The starting design is an antibody Fv directed at a pyridoxamine 5'-phosphate oxidase N-terminal domain-containing protein from Chloroflexota. All structures and binding effects described here are computed predictions, and none has been measured.

Target sequence: MKFQEIGNPTYIALETFRKSGEGVVTPVWVTAENGKLYVWTLANSGKAKRIRNNGRVRIAISDARGNPKSEWVEARARVLSDPAEDQKQRERLAKKYGWQFHLFNLMGRFSRNQADHVVLEITEA

Starting heavy and light chains: VH: EVQLVESGGGLVQPGGSLRLSCAASGFTFSYYMTHWVRQAPGKGLEWVASIDSNGDFTSYADSVKGRFTISADTSKNTAYLQMNSLRAEDTAVYYCARSLLEFGDSSIGVPGFQYWGQGTLVTVSS VL: DIQMTQSPSSLSASVGDRVTITCRASQSILDYLAWYQQKPGKAPKLLIYSADTLQSGVPSRFSGSRSGTDFTLTISSLQPEDFATYYCQQDDVSGIWTFGQGTKVEIK

This is the structural model for those sequences.
Amino acid sequence: MKFQEIGNPTYIALETFRKSGEGVVTPVWVTAENGKLYVWTLANSGKAKRIRNNGRVRIAISDARGNPKSEWVEARARVLSDPAEDQKQRERLAKKYGWQFHLFNLMGRFSRNQADHVVLEITEA
Amino acid sequence: EVQLVESGGGLVQPGGSLRLSCAASGFTFSYYMTHWVRQAPGKGLEWVASIDSNGDFTSYADSVKGRFTISADTSKNTAYLQMNSLRAEDTAVYYCARSLLEFGDSSIGVPGFQYWGQGTLVTVSS
Amino acid sequence: DIQMTQSPSSLSASVGDRVTITCRASQSILDYLAWYQQKPGKAPKLLIYSADTLQSGVPSRFSGSRSGTDFTLTISSLQPEDFATYYCQQDDVSGIWTFGQGTKVEIK
């Protein structure tokens, strides 16, 4: 399965790797633009830390719990910390997920999830 | 063992009012949605209103806006539906339902209405 | 508002038959669609959420799928306990929830 065949699904399973080589799979919302995929996550999340150390990732179309619905695709990811990239991704998520993105943000006001976010840019390996 | 129990249904004349309650037991989650869904005799399901557990979001079907008010008392694990200006077409079994939202750091999972009560009948007749 | 058009409104089938019920959304709802089963005199029961994910405890003969705005519930081999009415429902896309009109599955 090729990277471009992922398309613009509701969720992807994102596998990021520990220093040991062990993979960690998490479900994520995703946006697609200009042949690239974008994920919005907490700056101090495990996936952001792992990608800073090792930009190799695997992705698959998935359900909301990260169970794959497609074959895995090898990809590369990097962390974008620029506030302009954060704002751009917020706009993409609002357009794609609508009211569910509003609920996500509402819940974040009452939890530790009010910390800064970063954007993961995912490209073909 | 989660249970939802509706109460407050009955016979009422057109223009009258009723207050429905939905009491939950065995439900310990801090954030969730409560929904009211009705079913007229021999008809399909119709969503009526929803509220989140914090009371920050409410939503109503067009057919009931301005007449019905959903509210919640989290300390009592109970939601309410205040029904005013009742009409014959409001005659239905009223179910309460709850949905858990699965929050991650990068997404929500929205797994439908997982919990339902057994319903309370509201009859609007002169 | 999002309209959910469910078809057929009823069908007759025998035990062991493959049954297919469809639901069309009037606009994109991503995968945010659920399927419910309701037996007479009982509350609805969630079968499938997020278009194709089985709820815990639901038999594997039930499956869901999506193609664009078209959603399908399939029962691969109908059992006696599956004679019921089935509803699709769009799930919190615009801050409202909309059910299809239902499909009654009856004994042939």

Numbering is sequential along each chain. Binder residues are marked heavy or light, and all others belong to the target.

CDR-H3 reaches across the target's strands, with heavy Ser106, Ser107 and Ile108 gathered around target Trp29. Heavy Glu102 and Asp105 form salt bridges with target Arg65 and Lys47. Heavy Tyr31, Asp56 and Phe57 rest on the helical stretch from target Trp99 to Met107, while CDR-L1 lies against target Thr10 and Tyr11. This design is the first baseline, the best design so far, from which each mutant is made.

## Mutant 1

Judged against the baseline, heavy Tyr31 to Trp, Phe57 to Gln and Ser106 to Leu confer greatly diminished predicted binding. In the baseline, the two aromatic residues rest on target Met107 and Trp99, and the serine hydrogen-bonds to Thr41. Glutamine removes a ring and leucine a hydroxyl, either of which could matter, but the mutant has no reliable pose to examine.

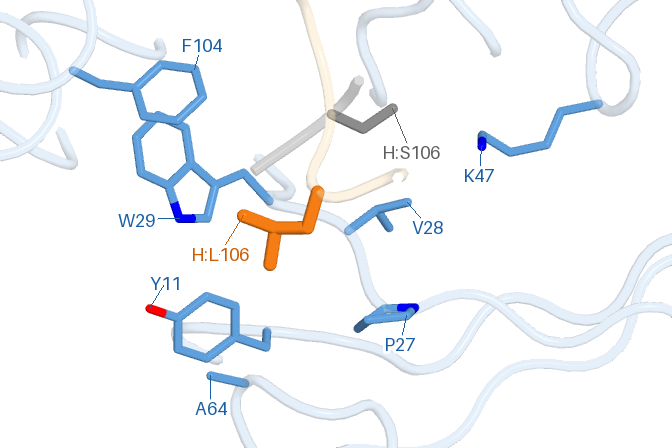
Heavy Ser106 to Leu near target Val28 and Trp29, with the old side chain gray, the new one orange and target residues blue. Each close-up shows one of several predicted models, with close polar atoms joined by dashes; the text counts only contacts that most of the models share.

## Mutant 2

With heavy Gly104 to Met and Ile108 to Trp, binding probably deteriorates. The glycine only grazes target Phe104, whereas the isoleucine nestles among Trp29, Gln100 and Phe104. Two larger side chains may crowd this region, although the mutant's placement is uncertain.

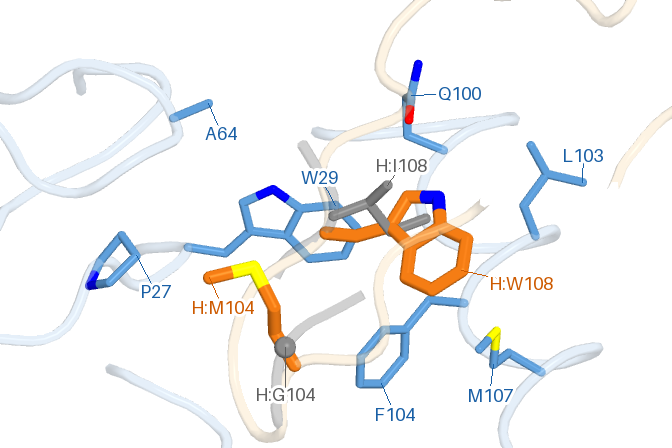
Heavy Ile108 to Trp and Gly104 to Met, with target Trp29, Gln100 and Phe104.

## Mutant 3

As a result of heavy Asp56 to Asn, Gly104 to Glu and Ile108 to Asn, much predicted affinity is lost. The aspartate originally touches target Leu106. The other two mutations bring polar groups toward target Phe104, where shedding water would plausibly be costly. No dependable pose is available to confirm this.

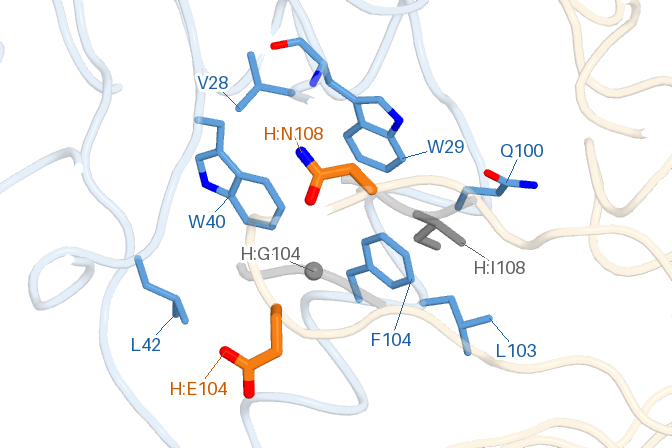
Heavy Ile108 to Asn and Gly104 to Glu, with target Trp29, Leu103 and Phe104.

## Mutant 4

With heavy Leu101 to Val and Ile108 to Pro introduced, computed affinity falls. The leucine has only marginal contact with target Leu103, but the isoleucine both packs and makes a backbone hydrogen bond to Tyr11. Proline restricts the backbone and lacks an amide hydrogen, so it may distort the loop. The pose is again unresolved.

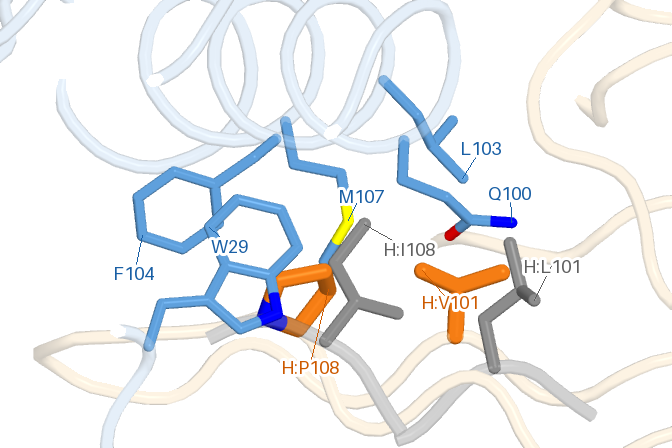
Heavy Ile108 to Pro and Leu101 to Val, with target Trp29, Leu103 and Phe104.

## Mutant 5

Predicted engagement of the target wanes with heavy Tyr31 to Asp and Asp56 to Pro. The original residues lie against target Met107 and Leu106. A short carboxylate would cover methionine poorly, and proline could reshape CDR-H2, but without a trustworthy pose both remain conjecture.

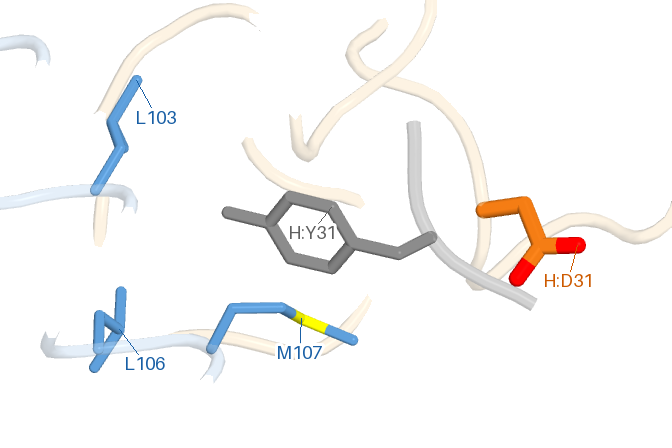
Heavy Tyr31 to Asp near target Leu106 and Met107, with the mutant laid onto the baseline pose.

## Mutant 6

Heavy Ile108 to Glu with light Asp31 to Lys is expected to reduce binding sharply. The first mutation puts a charge where isoleucine met aromatic rings. The second reverses the charge of a residue that hydrogen-bonds to target Thr10. Either could be disruptive, and the mutant cannot be placed with confidence.

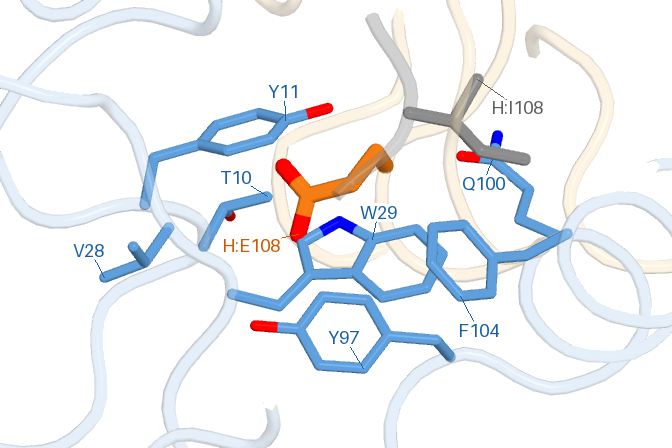
Heavy Ile108 to Glu near target Trp29 and Phe104, with the mutant laid onto the baseline pose.

## Mutant 7

Relative to the baseline, heavy Ser106 to Gly and light Asp31 to Gln confer much weaker modelled binding. Glycine lacks the hydroxyl available to target Thr41 and makes the loop more flexible. Glutamine may be too long to reproduce aspartate's fit at target Thr10. No firm pose emerges.

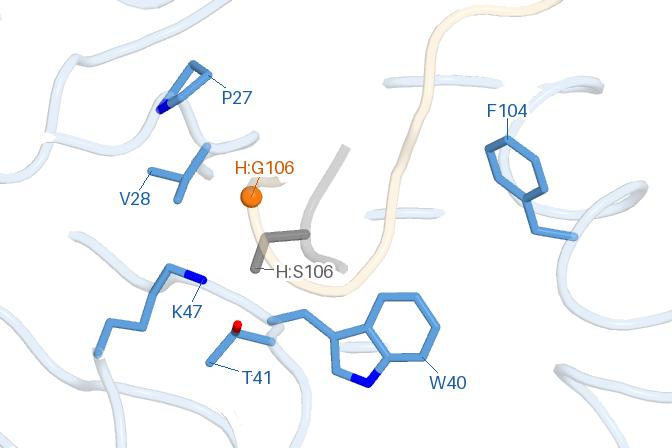
Heavy Ser106 to Gly, with target Val28, Trp40 and Thr41.

## Mutant 8

For heavy Ile108 to Asp with light Asp31 to Glu, predicted binding deteriorates greatly, and the pose is uncertain. Glutamate preserves the charge beside target Thr10 but extends its reach, while aspartate replaces a hydrophobic contact with Trp29 and Phe104. Every replacement of heavy Ile108 has accompanied a loss, suggesting that its shape and hydrophobicity both matter, though none was made alone. The starting design remains the baseline.

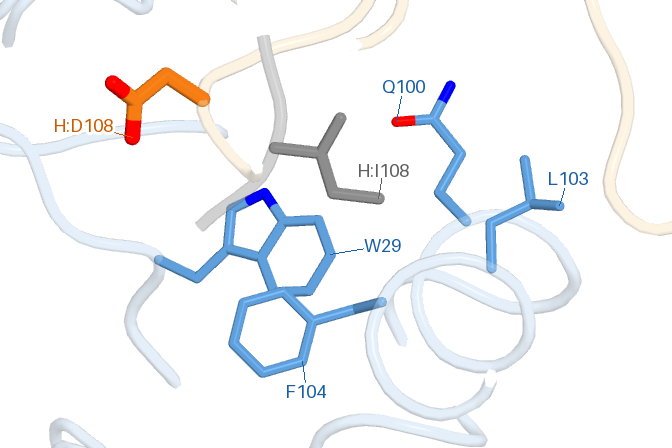
Heavy Ile108 to Asp near target Trp29 and Phe104, with the mutant laid onto the baseline pose.

## Mutant 9

As a result of heavy Asp52 to Phe and Ser107 to Phe, a great deal of predicted affinity is gained. The aspartate had no stable target contact, whereas its replacement lies against Leu103 and Met107. Heavy Phe107 keeps the serine's contacts with target Tyr11 and Trp29 and meets Pro27 in place of Val28. Both rings probably bury hydrophobic surface that small polar residues left poorly covered, although their contributions cannot be separated. This mutant becomes the baseline.

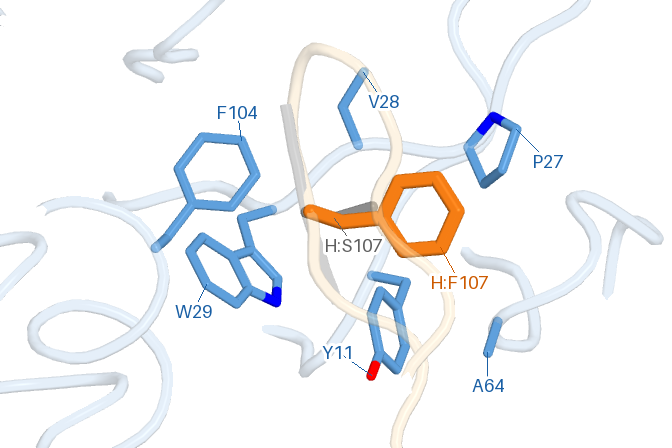
Heavy Ser107 to Phe, with target Tyr11, Pro27 and Trp29.

## Mutant 10

With light Leu30 to Ser and Asp31 to Gln introduced, modelled affinity falls. Serine gives up leucine's packing against target Thr10 and Lys96. Glutamine merely brushes Thr10, losing aspartate's hydrogen bonds there and the salt bridge it makes with Lys69 in this baseline. A new contact between heavy Met33 and target Trp99 apparently does not compensate, and the baseline stands.

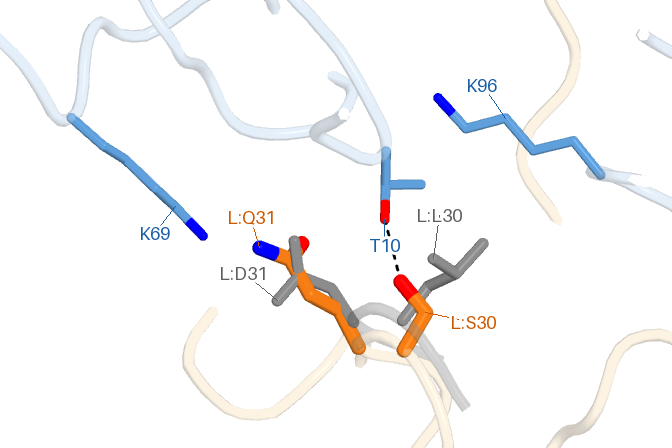
Light Asp31 to Gln and Leu30 to Ser, with target Thr10, Lys69 and Lys96.

## Mutant 11

Engagement is predicted to intensify with heavy Gly109 to Val, light Tyr32 to Asp and light Gly95 to Met. Valine reaches target Ala64 from a position without steady contact, and methionine packs against Trp99, which glycine only skimmed. Aspartate retains a hydrogen bond to target Gln100 but surrenders tyrosine's packing and its bond to Tyr11.

Elsewhere, heavy Phe57 gains target His102 and Leu103, while heavy Ser106 exchanges Val28 and two hydrogen bonds for packing against Trp40. The added nonpolar contacts plausibly outweigh the losses, so the aspartate need not be helpful itself. All three mutations are carried forward.

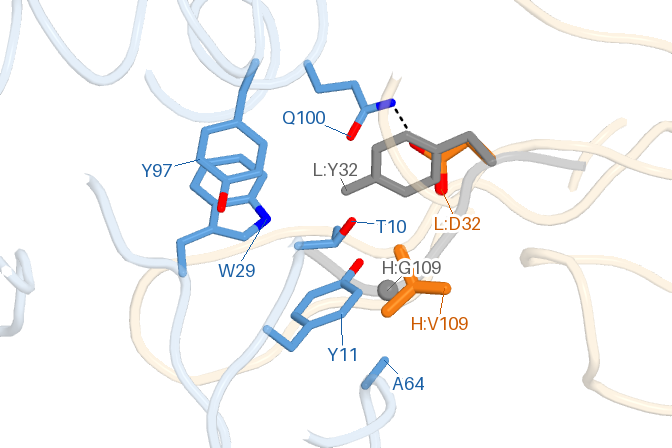
Light Tyr32 to Asp and heavy Gly109 to Val, with target Tyr11, Ala64 and Gln100.

## Mutant 12

Light Ala51 to Val with Val93 to Thr does essentially nothing to predicted binding. Light position 51 makes no lasting contact in either form. Threonine, similar in shape to valine, preserves the contact with target Gly98 and the backbone hydrogen bond to Trp99, and adds Tyr97. Heavy Ser106 meanwhile loses target Trp40 and its hydrogen bond to His117. Neither mutation is kept.

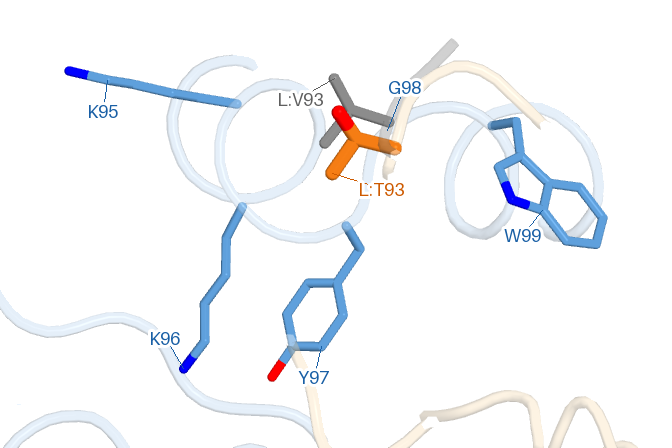
Light Val93 to Thr, with target Tyr97, Gly98 and Trp99.

## Mutant 13

Judged against the baseline, heavy Asp105 to Glu and light Thr53 to Phe confer diminished computed binding. Glutamate keeps the salt bridge to target Lys47 and adds packing against Leu42, but loses aspartate's hydrogen bond to Thr41. Phenylalanine brings a previously unengaged position against target Arg65, the salt-bridge partner of heavy Glu102. The contacts do not establish which mutation is responsible, and the pair is dropped.

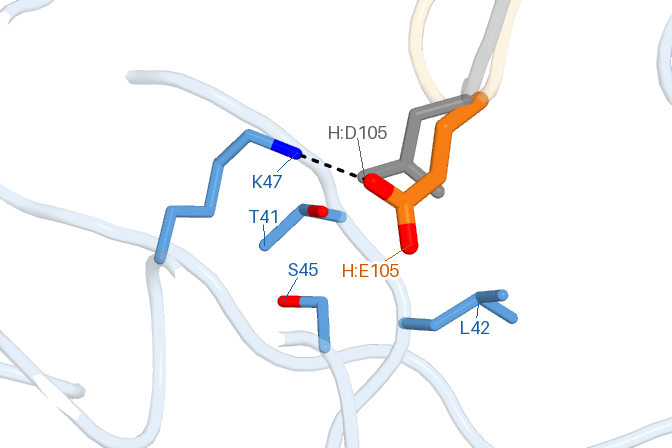
Heavy Asp105 to Glu, with target Thr41, Leu42 and Lys47.

## Mutant 14

For heavy Asp105 to Glu with light Ile29 to Val, binding probably improves. Here glutamate holds both target Thr41 and Lys47 while its longer side chain packs against Leu42. Light position 29 has no steady contact before or after, though it could influence loop shape. The comparison with mutant 13 suggests that glutamate suits this site and that light Phe53 was unfavorable, but the glutamate is never tested alone. Both mutations enter the baseline.

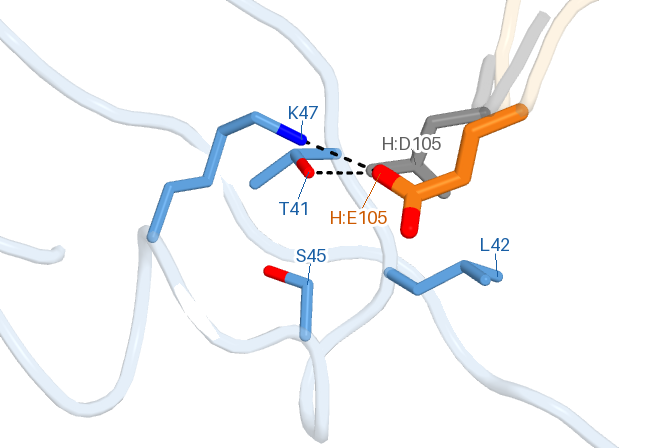
Heavy Asp105 to Glu, with target Thr41, Leu42, Ser45 and Lys47.

## Mutant 15

As a result of heavy Tyr31 to Arg, Asp56 to Glu and Phe107 to Leu, predicted affinity is neither appreciably gained nor lost. Arginine still rests on target Met107, presumably through its aliphatic portion, and glutamate remains peripheral near Leu106 and Phe110. Leucine covers target Tyr11, Pro27 and Trp29 and adds Val28, suggesting that hydrophobic bulk can serve here without a ring.

Heavy Ser106 trades target Trp40 and His117 for Val28 and Trp29. Heavy Phe103 gains target Leu103, while heavy Glu105 loses its bond to Thr41. The baseline is retained.

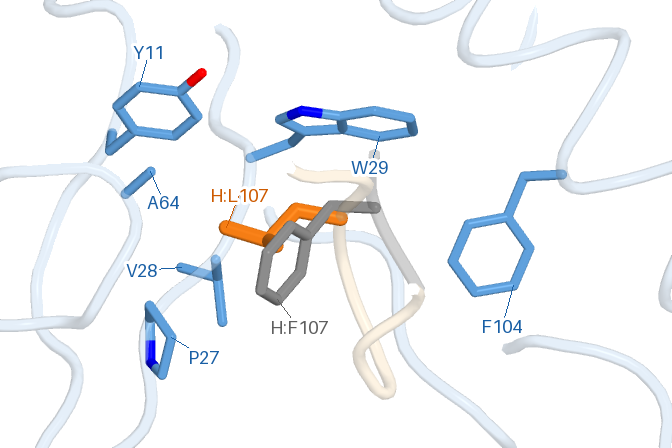
Heavy Phe107 to Leu, with target Tyr11, Pro27, Val28 and Trp29.

## Mutant 16

With heavy Phe103 to His and light Met95 to Trp introduced, modelled affinity falls steeply. Phenylalanine lay against target Phe104 and Met107, but the more polar histidine leaves that patch and only grazes Pro27, Ala64 and Arg65. The salt bridge from heavy Glu102 to target Arg65 disappears, as do CDR-H3 contacts with Thr41 and Trp40. Tryptophan keeps target Trp99 and adds Leu103, so a disturbed CDR-H3 is the likelier cause. The mutant is discarded.

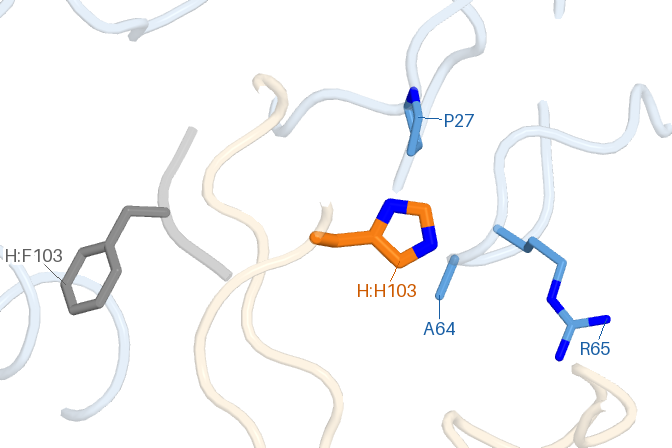
Heavy Phe103 to His, with target Pro27, Ala64 and Arg65 and the baseline binder laid onto the new pose.

## Mutant 17

Predicted engagement wanes with heavy Phe52 to Asp, Glu105 to Asp and Val109 to Ala. Heavy Asp52 loses target Leu103 and Met107, heavy Asp105 no longer bonds to Thr41 or Lys47, and alanine scarcely reaches Ala64. Heavy Tyr31 and Phe103 pick up target Leu103, while heavy Ser106 swaps Trp40 and His117 for Val28. The result is consistent with a benefit from the larger residues as a group, and the baseline is unchanged.

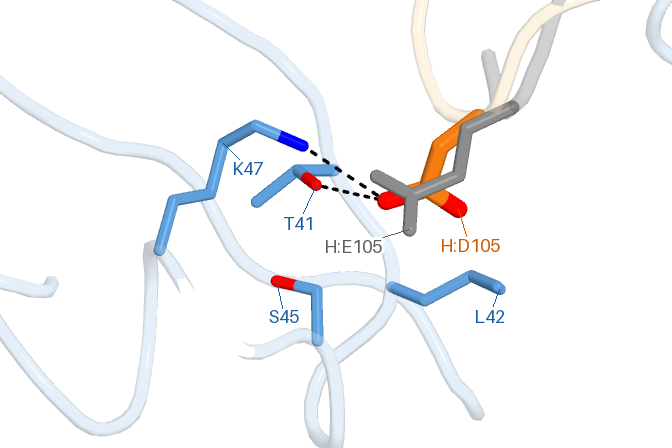
Heavy Glu105 to Asp, with target Thr41, Leu42 and Lys47.

## Final design and target preferences

Mutant 14 is the best design overall, with a confidently modelled interface and far stronger predicted binding than the start. It carries heavy Phe52, Glu105, Phe107 and Val109, and light Val29, Asp32 and Met95.

Final sequence: VH: EVQLVESGGGLVQPGGSLRLSCAASGFTFSYYMTHWVRQAPGKGLEWVASIFSNGDFTSYADSVKGRFTISADTSKNTAYLQMNSLRAEDTAVYYCARSLLEFGESFIVVPGFQYWGQGTLVTVSS VL: DIQMTQSPSSLSASVGDRVTITCRASQSVLDDLAWYQQKPGKAPKLLIYSADTLQSGVPSRFSGSRSGTDFTLTISSLQPEDFATYYCQQDDVSMIWTFGQGTKVEIK

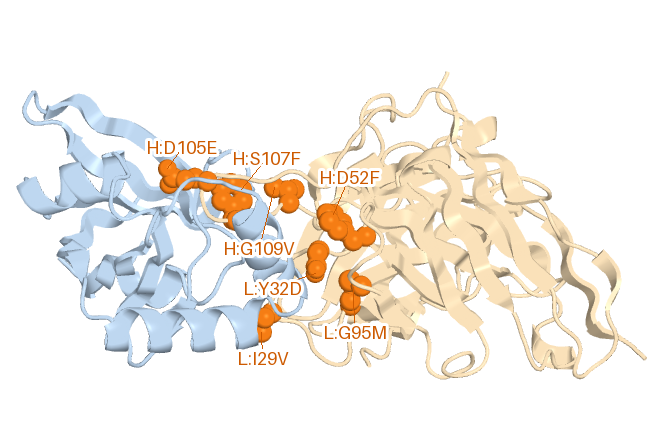
The final complex, with the target pale blue, the binder pale orange and side chains that differ from the start shown as orange spheres.

The predictions favor hydrophobic coverage of two neighboring surfaces. On the target's helical face, heavy Phe52, Phe57 and Phe103 cover the stretch from Trp99 to Met107, with light Met95 and other CDR-L3 residues surrounding Trp99. Around target Trp29, the preference is for isoleucine at heavy 108 and phenylalanine or perhaps leucine at heavy 107, with valine at heavy 109 reaching Ala64.

Polar contacts border these surfaces. The favored arrangement has heavy Glu102, heavy Glu105 and light Asp52 opposite target Arg65, Lys47 and Lys69, respectively, a serine at heavy 106, and light Leu30 and Asp31 against target Thr10.

The predictions argue against replacing heavy Ile108, heavy Ser106 or light Asp31, making heavy 52 or 103 polar, or placing phenylalanine at light 53. Because every mutant combines mutations, each of these preferences is an inference.